# Single-residue variants of a nanobody against ribose 5-phosphate isomerase

The target is ribose 5-phosphate isomerase from Clostridia.

Target sequence: MEYKDLKRYQYEKIIQILCQYNNIDENDIIPLLKDKECKYLLLLLLKSNKCTDEIILEEIMPSKTKTSIKYNFKKAEEKLYVNKDFREKYFEIQKIIKEII

Starting nanobody, numbered sequentially along the chain: QVQLVESGGGMVQPGGSLRLSCAASGFTFNSSDMAWVRRAPGKGPEWVSTILYILGYTYYADSVKGRFTISRDNAKNTLYLQMNSLKPEDTALYYCARPYPPSRSPVSLDYAYWGQGTQVTVSS

Co-folded model of the target and the binder:
Amino acid sequence: MEYKDLKRYQYEKIIQILCQYNNIDENDIIPLLKDKECKYLLLLLLKSNKCTDEIILEEIMPSKTKTSIKYNFKKAEEKLYVNKDFREKYFEIQKIIKEII
Amino acid sequence: QVQLVESGGGMVQPGGSLRLSCAASGFTFNSSDMAWVRRAPGKGPEWVSTILYILGYTYYADSVKGRFTISRDNAKNTLYLQMNSLKPEDTALYYCARPYPPSRSPVSLDYAYWGQGTQVTVSS
């Protein structure tokens, strides 16, 4: 396997970790996208780990427009700023991600 | 108890095809990344292919890319490896493996569980 394919691996691992953290045992991204808090965490964690490739984002979230992703990311950043519990959860998950990827 | 049982190996001429299967039990298959690893005569283990479980991304060693296809059937708890255009250097014992713990790279050989293997022999 060539190292240039590691970007998609990172996206999948972030999704797996977030699912595991939330006790989601399905083999699909859909449960994360249905829950607003999980969706916000996903977007923040992807960006924090430089997972911002638009082609890959379209592959994993084909039902979302670029405008919708941008809007939800802005809302996620606002929640991170104002909500301590959400912020603590974000940093806890980011720490787990750094131990793996 | 985790069990991985490989089948589908055999003897085939160069250019031929084989399909390997791995029946999995004793764990949540559809929440596990899965891999194929092979051991050629006189050599250590060599990673062949990995399939991830959320988005289904697949990864292949350069030596098999374009010739081998990994796939899974979560309803049957079964992993597959379709091997086409087989070459003598593909001769090996092929193992189904479950990664443990999650690793930084899909090419890791750090697997917690291995099957007993199925022999593939490619010769003229």

All structures and binding outcomes here are computed predictions, and none is measured.

## 1. Y57S

In the starting design, which is the first baseline, binder Y57 in CDR2 lies against target R8 and E12 and hydrogen-bonds to target E59. In the prediction, Y57S seems to hurt binding.

Serine forms a hydrogen bond to target E12 but gives up the packing and the link to E59. A small polar group probably cannot replace the ring's broad surface. The baseline keeps Y57.

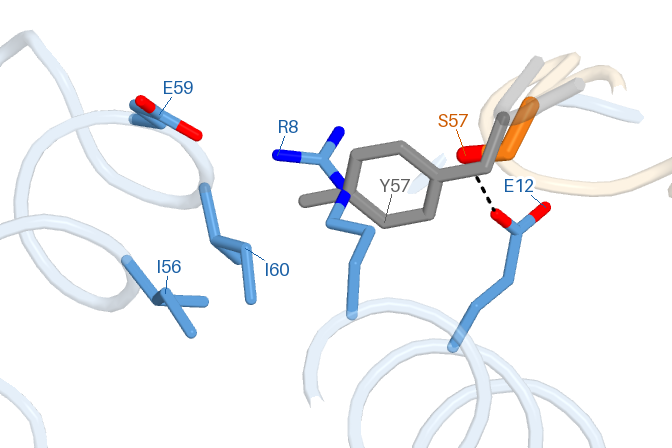
Y57S, with the old side chain in gray, the new one in orange, and target R8, E12, I56, E59 and I60 in blue. These views use one predicted model apiece and draw its polar contacts as dashes; a bond that most other predictions lack is treated as absent in the text.

## 2. Y59I

Binder Y59, also in CDR2, rests on target M1, D5 and Y9 and hydrogen-bonds to the backbone of that tyrosine. If the binder takes on Y59I, its engagement with the target is expected to be severely impaired.

Isoleucine still meets target M1 and D5 but loses Y9, and binder D33, Y53 and I54 also shed contacts. The shorter, branched side chain appears unable to span this patch, and it is not adopted.

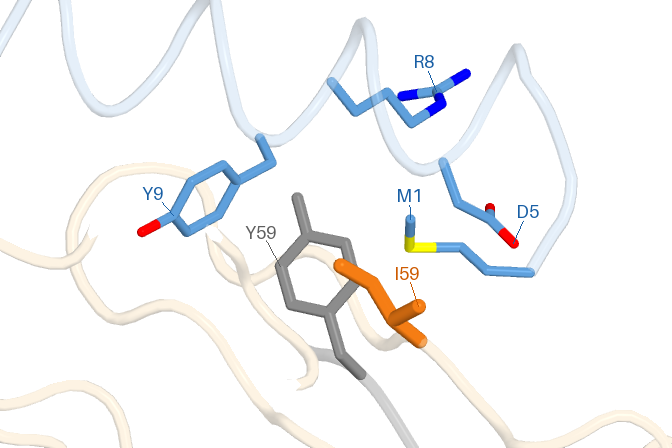
Y59I beside target M1, D5, R8 and Y9.

## 3. R104N

Binder R104 in CDR3 only grazes target Y9, I100 and I101. Variant R104N shows essentially no change in predicted affinity.

Asparagine brushes the same residues, while binder S105 gains a backbone hydrogen bond to target Y9. Neither side chain seems engaged enough to matter much. The baseline retains R104.

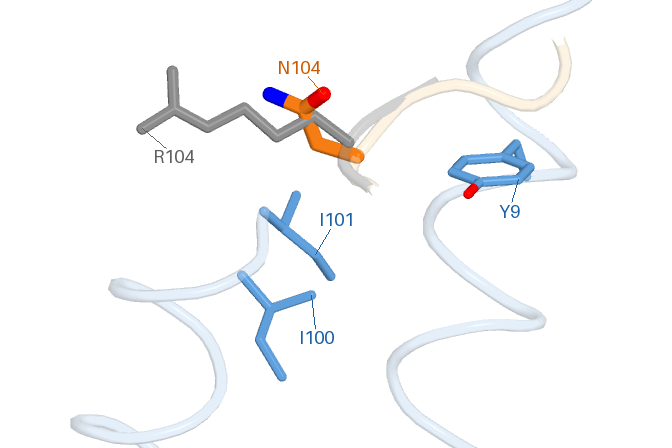
R104N near target Y9, I100 and I101.

## 4. Y59Q

This replacement puts glutamine where binder Y59 covers target M1, D5 and Y9. The takeaway for Y59Q is that modelled binding deteriorates sharply.

The variant cannot be placed reliably on the target, so its contacts are unknown. Glutamine can form hydrogen bonds, but it presumably lacks the nonpolar surface this patch needs. Y59 stays.

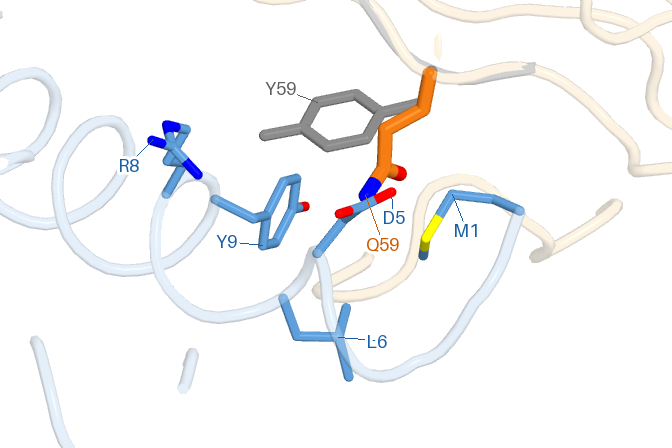
Y59Q overlaid on the baseline pose, with target M1, D5, L6, R8 and Y9.

## 5. Y53H

Binder Y53 in CDR2 leans on target Q16 and N27, and its backbone hydrogen-bonds to target E12. Introduced into this binder, Y53H is a predicted setback for binding.

Histidine keeps the contacts with target E12 and Q16 and adds a hydrogen bond to E26, but leaves N27. Binder D33, I54 and L55 also lose contacts, suggesting that the smaller, more polar ring seats the region less well. The baseline is unchanged.

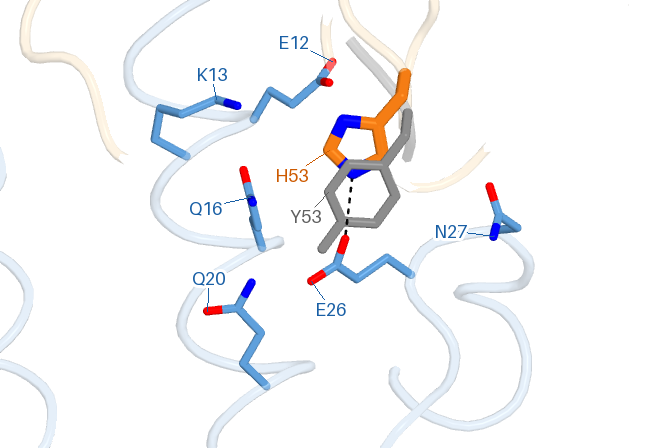
Y53H among target E12, K13, Q16, Q20, E26 and N27.

## 6. L55K

Binder L55 in CDR2 nestles against target E12, I15 and I60, with a hydrogen bond from its backbone to E12. In terms of predicted binding, the L55K variant is heavily impaired.

No dependable model of the complex emerges. A likely cause is the cost of burying a charge between the target isoleucines, even with a glutamate nearby. L55 is kept.

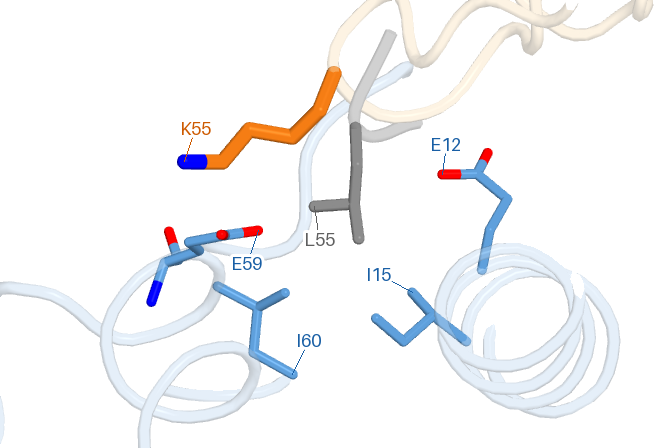
L55K overlaid on the baseline pose, with target E12, I15, E59 and I60.

## 7. Y53L

Leucine replaces binder Y53, whose ring contacts target Q16 and N27. As modelled, Y53L seems to matter little for binding.

Leucine holds the backbone bond to target E12 and the contact with N27, but not Q16. Binder N30 gains a backbone hydrogen bond to target N27, which may offset contacts lost by binder D33, Y57 and Y59. The baseline keeps Y53.

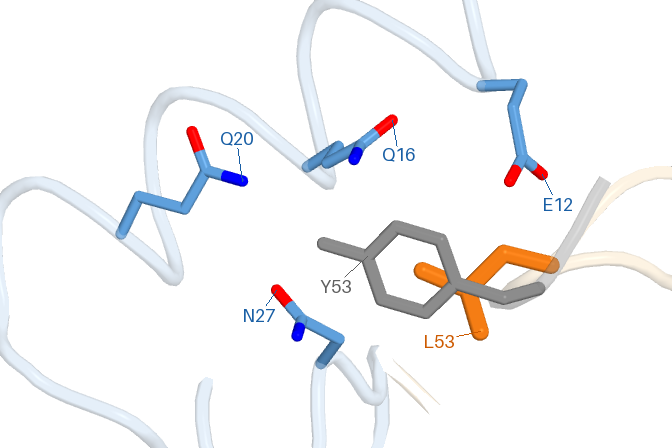
Y53L with target E12, Q16, Q20 and N27.

## 8. L52K

Binder L52 in CDR2 sits against target Y9 and E12. With L52K, engagement with the target is predicted to be greatly weakened.

The binding geometry is too uncertain to assign contacts. Lysine probably disrupts a snug nonpolar fit against the target helix, and it may be repelled by nearby target K13. L52 remains.

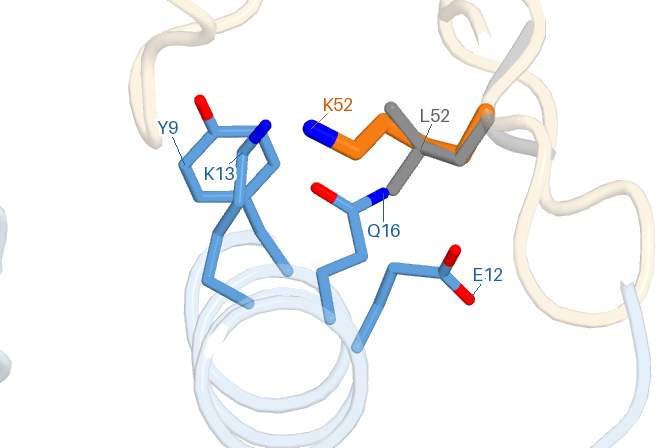
L52K overlaid on the baseline pose, with target Y9, E12, K13 and Q16.

## 9. N30R

Binder N30 in CDR1 makes only glancing contact with target N27. Variant N30R shows a gain in computed affinity.

Arginine forms a salt bridge with target D25 and a hydrogen bond to its backbone. Its length and positive charge appear to suit this acidic target loop, which also includes E26 and D28. N30R enters the baseline.

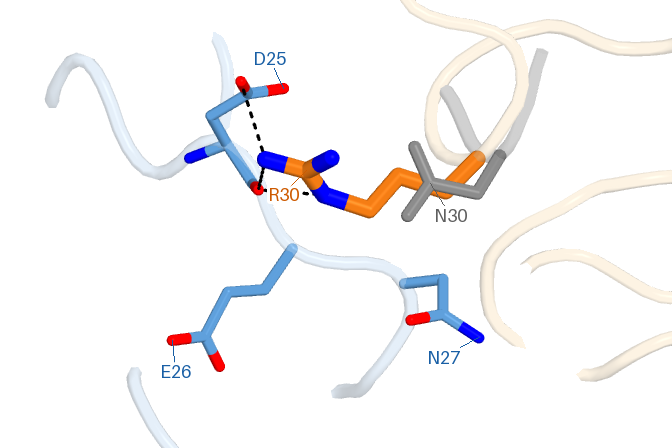
N30R beside target D25, E26 and N27.

## 10. Y53V

In the new baseline, binder Y53 hydrogen-bonds to target Q20 in addition to its contacts with E12, Q16 and N27. The upshot of Y53V is that predicted binding deteriorates.

Valine retains only the backbone bond to target E12. It is probably too short to reach the ring's partners, and new hydrogen bonds from binder S31 to target Q16 and N27 seem not to compensate. Y53 stays.

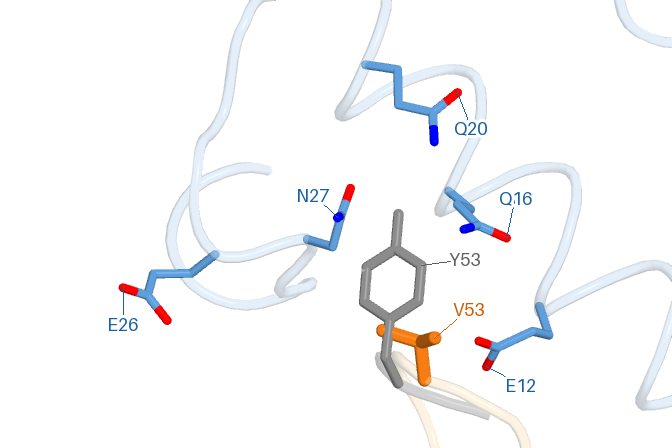
Y53V with target E12, Q16, Q20, E26 and N27.

## 11. Y57S with R30 present

Binder Y57 now lies on target R8 and E12 without the hydrogen bond to E59. Introduced into this baseline, Y57S is a large setback for modelled binding.

Serine hydrogen-bonds to target R8 and E12, but binder Y53 and I54 lose their backbone bonds to E12. The ring may therefore help position the rest of CDR2 as well as supplying contact surface. The replacement is not carried forward.

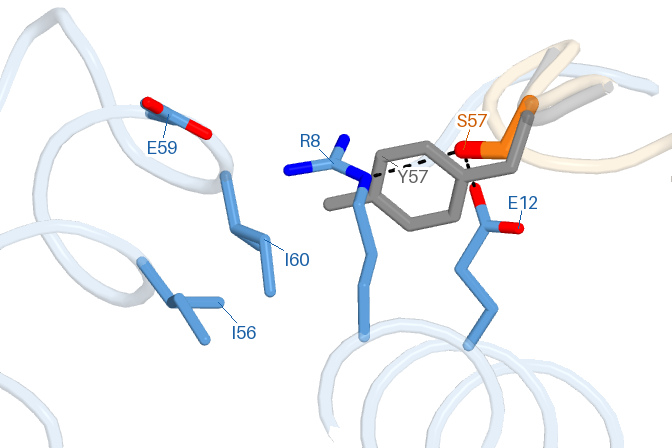
Y57S near target R8, E12, I56, E59 and I60.

## 12. P102M

Binder P102 in CDR3 has no consistent contact with the target. According to the prediction, P102M seems to help binding.

Methionine reaches target I100, and binder P101 gains a backbone hydrogen bond to target K13. The benefit may come from the added hydrophobic contact, from freeing the backbone of proline's constraint, or both. The baseline now carries N30R and P102M.

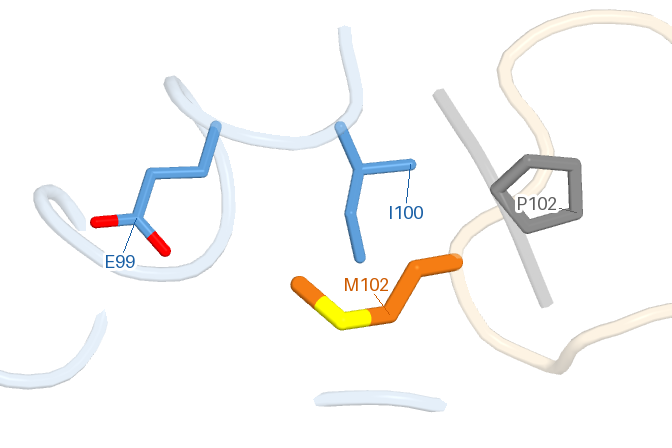
P102M beside target E99 and I100.

## 13. Y57I

Isoleucine takes the place of binder Y57, which spans target R8 and E12. If the binder takes on Y57I, its engagement is expected to be strongly impaired.

Isoleucine touches only target R8, while binder I54 loses target D28 and binder L55 loses target I15. Taken with the serine variants, this suggests that the position needs a long, flat side chain and that hydrophobicity alone is insufficient. Y57 is retained.

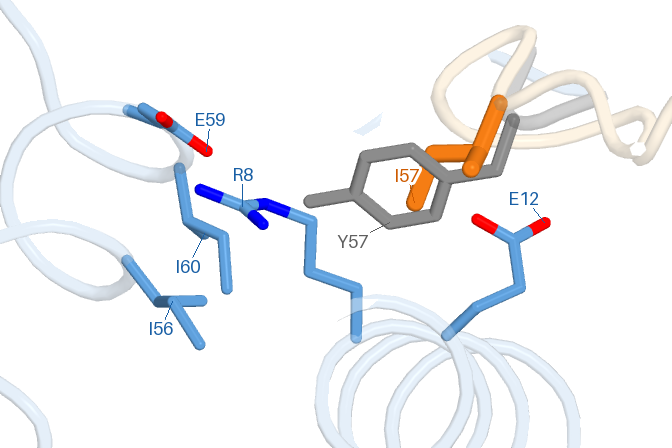
Y57I with target R8, E12, I56, E59 and I60.

## 14. Y53L with R30 and M102 present

Here binder Y53 rests on target Q16 and N27, hydrogen-bonds to Q20, and binds E12 through its backbone. Variant Y53L shows a loss in predicted affinity.

Leucine preserves these contacts except the bond to target Q20. Elsewhere, binder R30 loses its salt bridge, and binder Y57 and Y59 lose some packing. The baseline for variant 7 has neither the Q20 bond nor that salt bridge to lose, which may explain why the same replacement is neutral there. Y53 is kept.

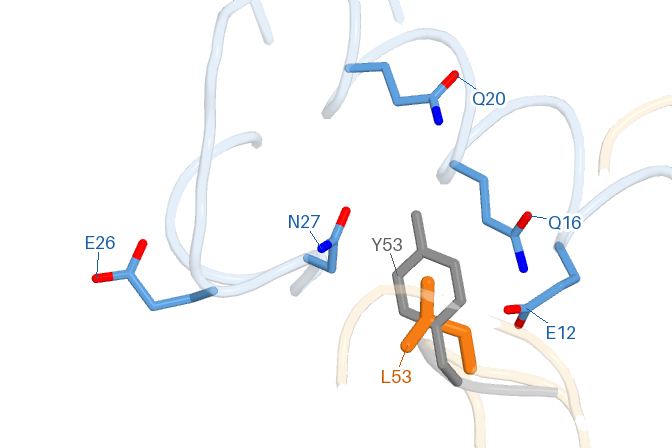
Y53L among target E12, Q16, Q20, E26 and N27.

## 15. Y59L

Binder Y59 currently covers target M1, D5 and Y9 and hydrogen-bonds to the backbones of D5 and Y9. The takeaway for Y59L is that computed binding declines.

Leucine stays against target D5 and Y9 but loses M1 and the hydrogen bonds. Binder K65 gains salt bridges to target E2 and D5, while binder R30 loses its own. Keeping nonpolar contact with target Y9 may make leucine less damaging than isoleucine or glutamine, although the baselines differ. Y59 remains.

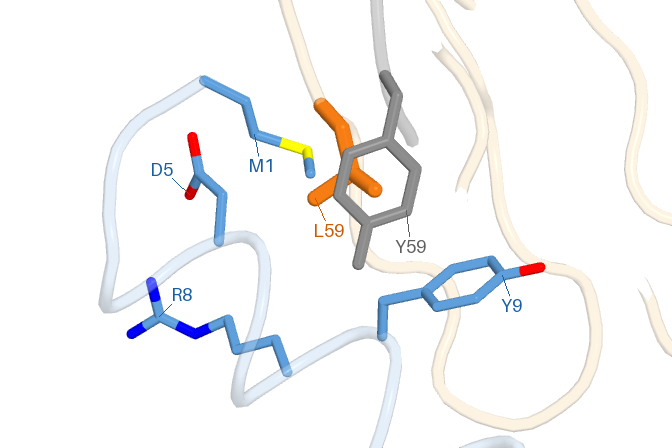
Y59L beside target M1, D5, R8 and Y9.

## 16. L55W

Tryptophan replaces binder L55 at its site against target E12, I15 and I60. In this binder, L55W is a major setback for predicted binding.

The modelling gives no trustworthy bound arrangement. Tryptophan is hydrophobic, so its bulk is the likelier problem in a space that fits leucine. The baseline keeps L55.

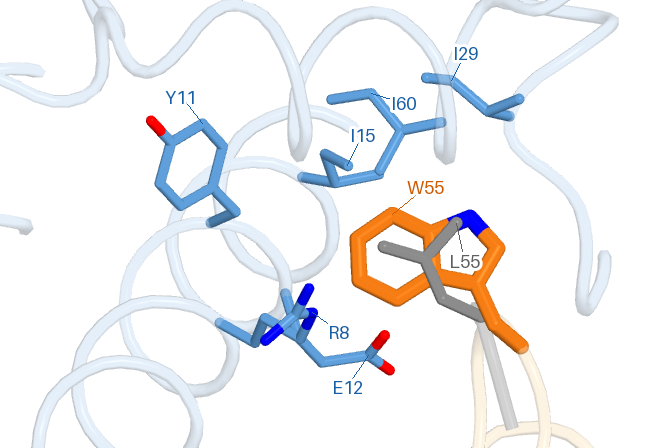
L55W overlaid on the baseline pose, with target R8, Y11, E12, I15, I29 and I60.

## 17. V107S

Binder V107 in CDR3 lies against target M1. In terms of predicted binding, the V107S variant is improved.

Serine only skims target M1 and no new interaction appears, so the contacts do not explain the gain. V107S joins N30R and P102M in the baseline.

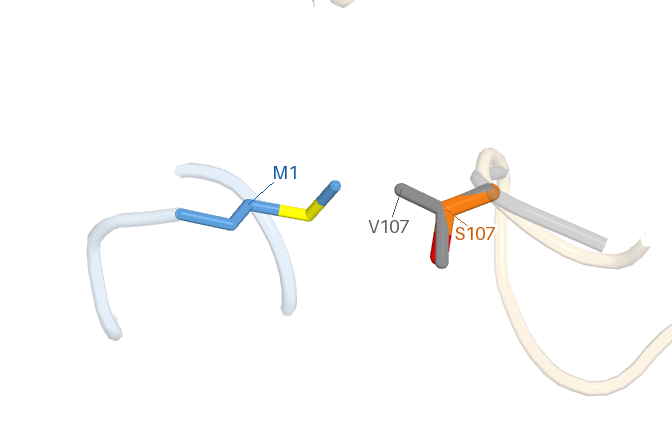
V107S near target M1.

## 18. L55R

Arginine replaces binder L55, which still contacts target E12, I15 and I60 and bonds to E12 through its backbone. In the prediction, L55R seems to hurt binding badly.

The complex is too uncertain for its contacts to be read. As with lysine and tryptophan, the result points to a site that prefers a compact, uncharged side chain. L55 stays.

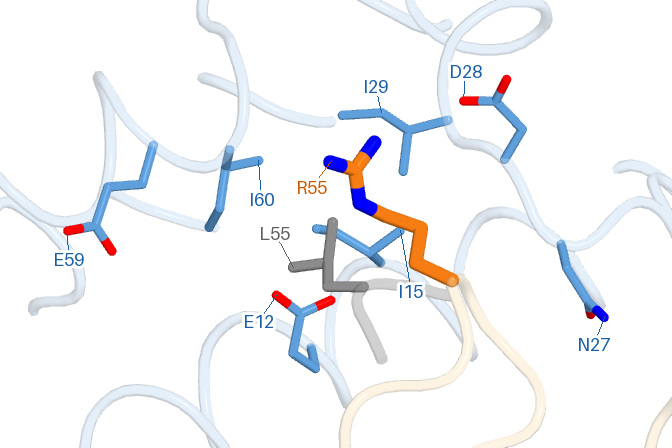
L55R with target E12, I15, N27, D28, I29, E59 and I60.

## Highest-ranked design

The best design carries N30R, P102M and V107S. Its predicted binding is far better than that of the starting design, and its interface is modelled with confidence.

Final sequence: QVQLVESGGGMVQPGGSLRLSCAASGFTFRSSDMAWVRRAPGKGPEWVSTILYILGYTYYADSVKGRFTISRDNAKNTLYLQMNSLKPEDTALYYCARPYPMSRSPSSLDYAYWGQGTQVTVSS

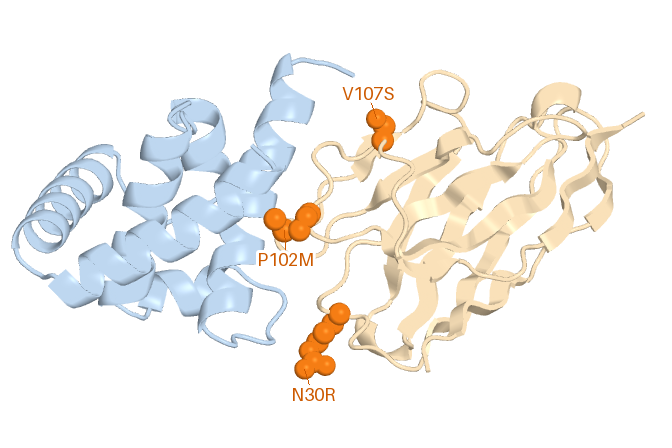
The whole final complex, with the target in pale blue, the binder in pale orange, and the side chains from N30R, P102M and V107S as orange spheres.

## What the target favors

The predictions favor an interface built on CDR2, where the backbones of binder Y53, I54 and L55 hydrogen-bond to target E12. Leucine is preferred at binder position 52, against target Y9 and E12, and at 55, against target I15 and I60. Tyrosine is preferred at binder position 57, over target R8 and E12, and at 59, where it combines packing with hydrogen bonds to the target backbone. Binder position 53 is more tolerant, but nothing tried there surpasses tyrosine.

Around this core, the models favor a long, positive side chain at binder position 30 to pair with target D25, and a flexible hydrophobic one at 102, which meets target I96 and I100 in the final complex. Serine is preferred to valine at binder position 107 for unclear reasons, while 104 accepts arginine or asparagine in the starting design.

The predictions argue against positive charge at binder positions 52 and 55, extra bulk at 55, and smaller, non-aromatic side chains at 57 and 59, even when the variant gains hydrogen bonds or salt bridges in exchange.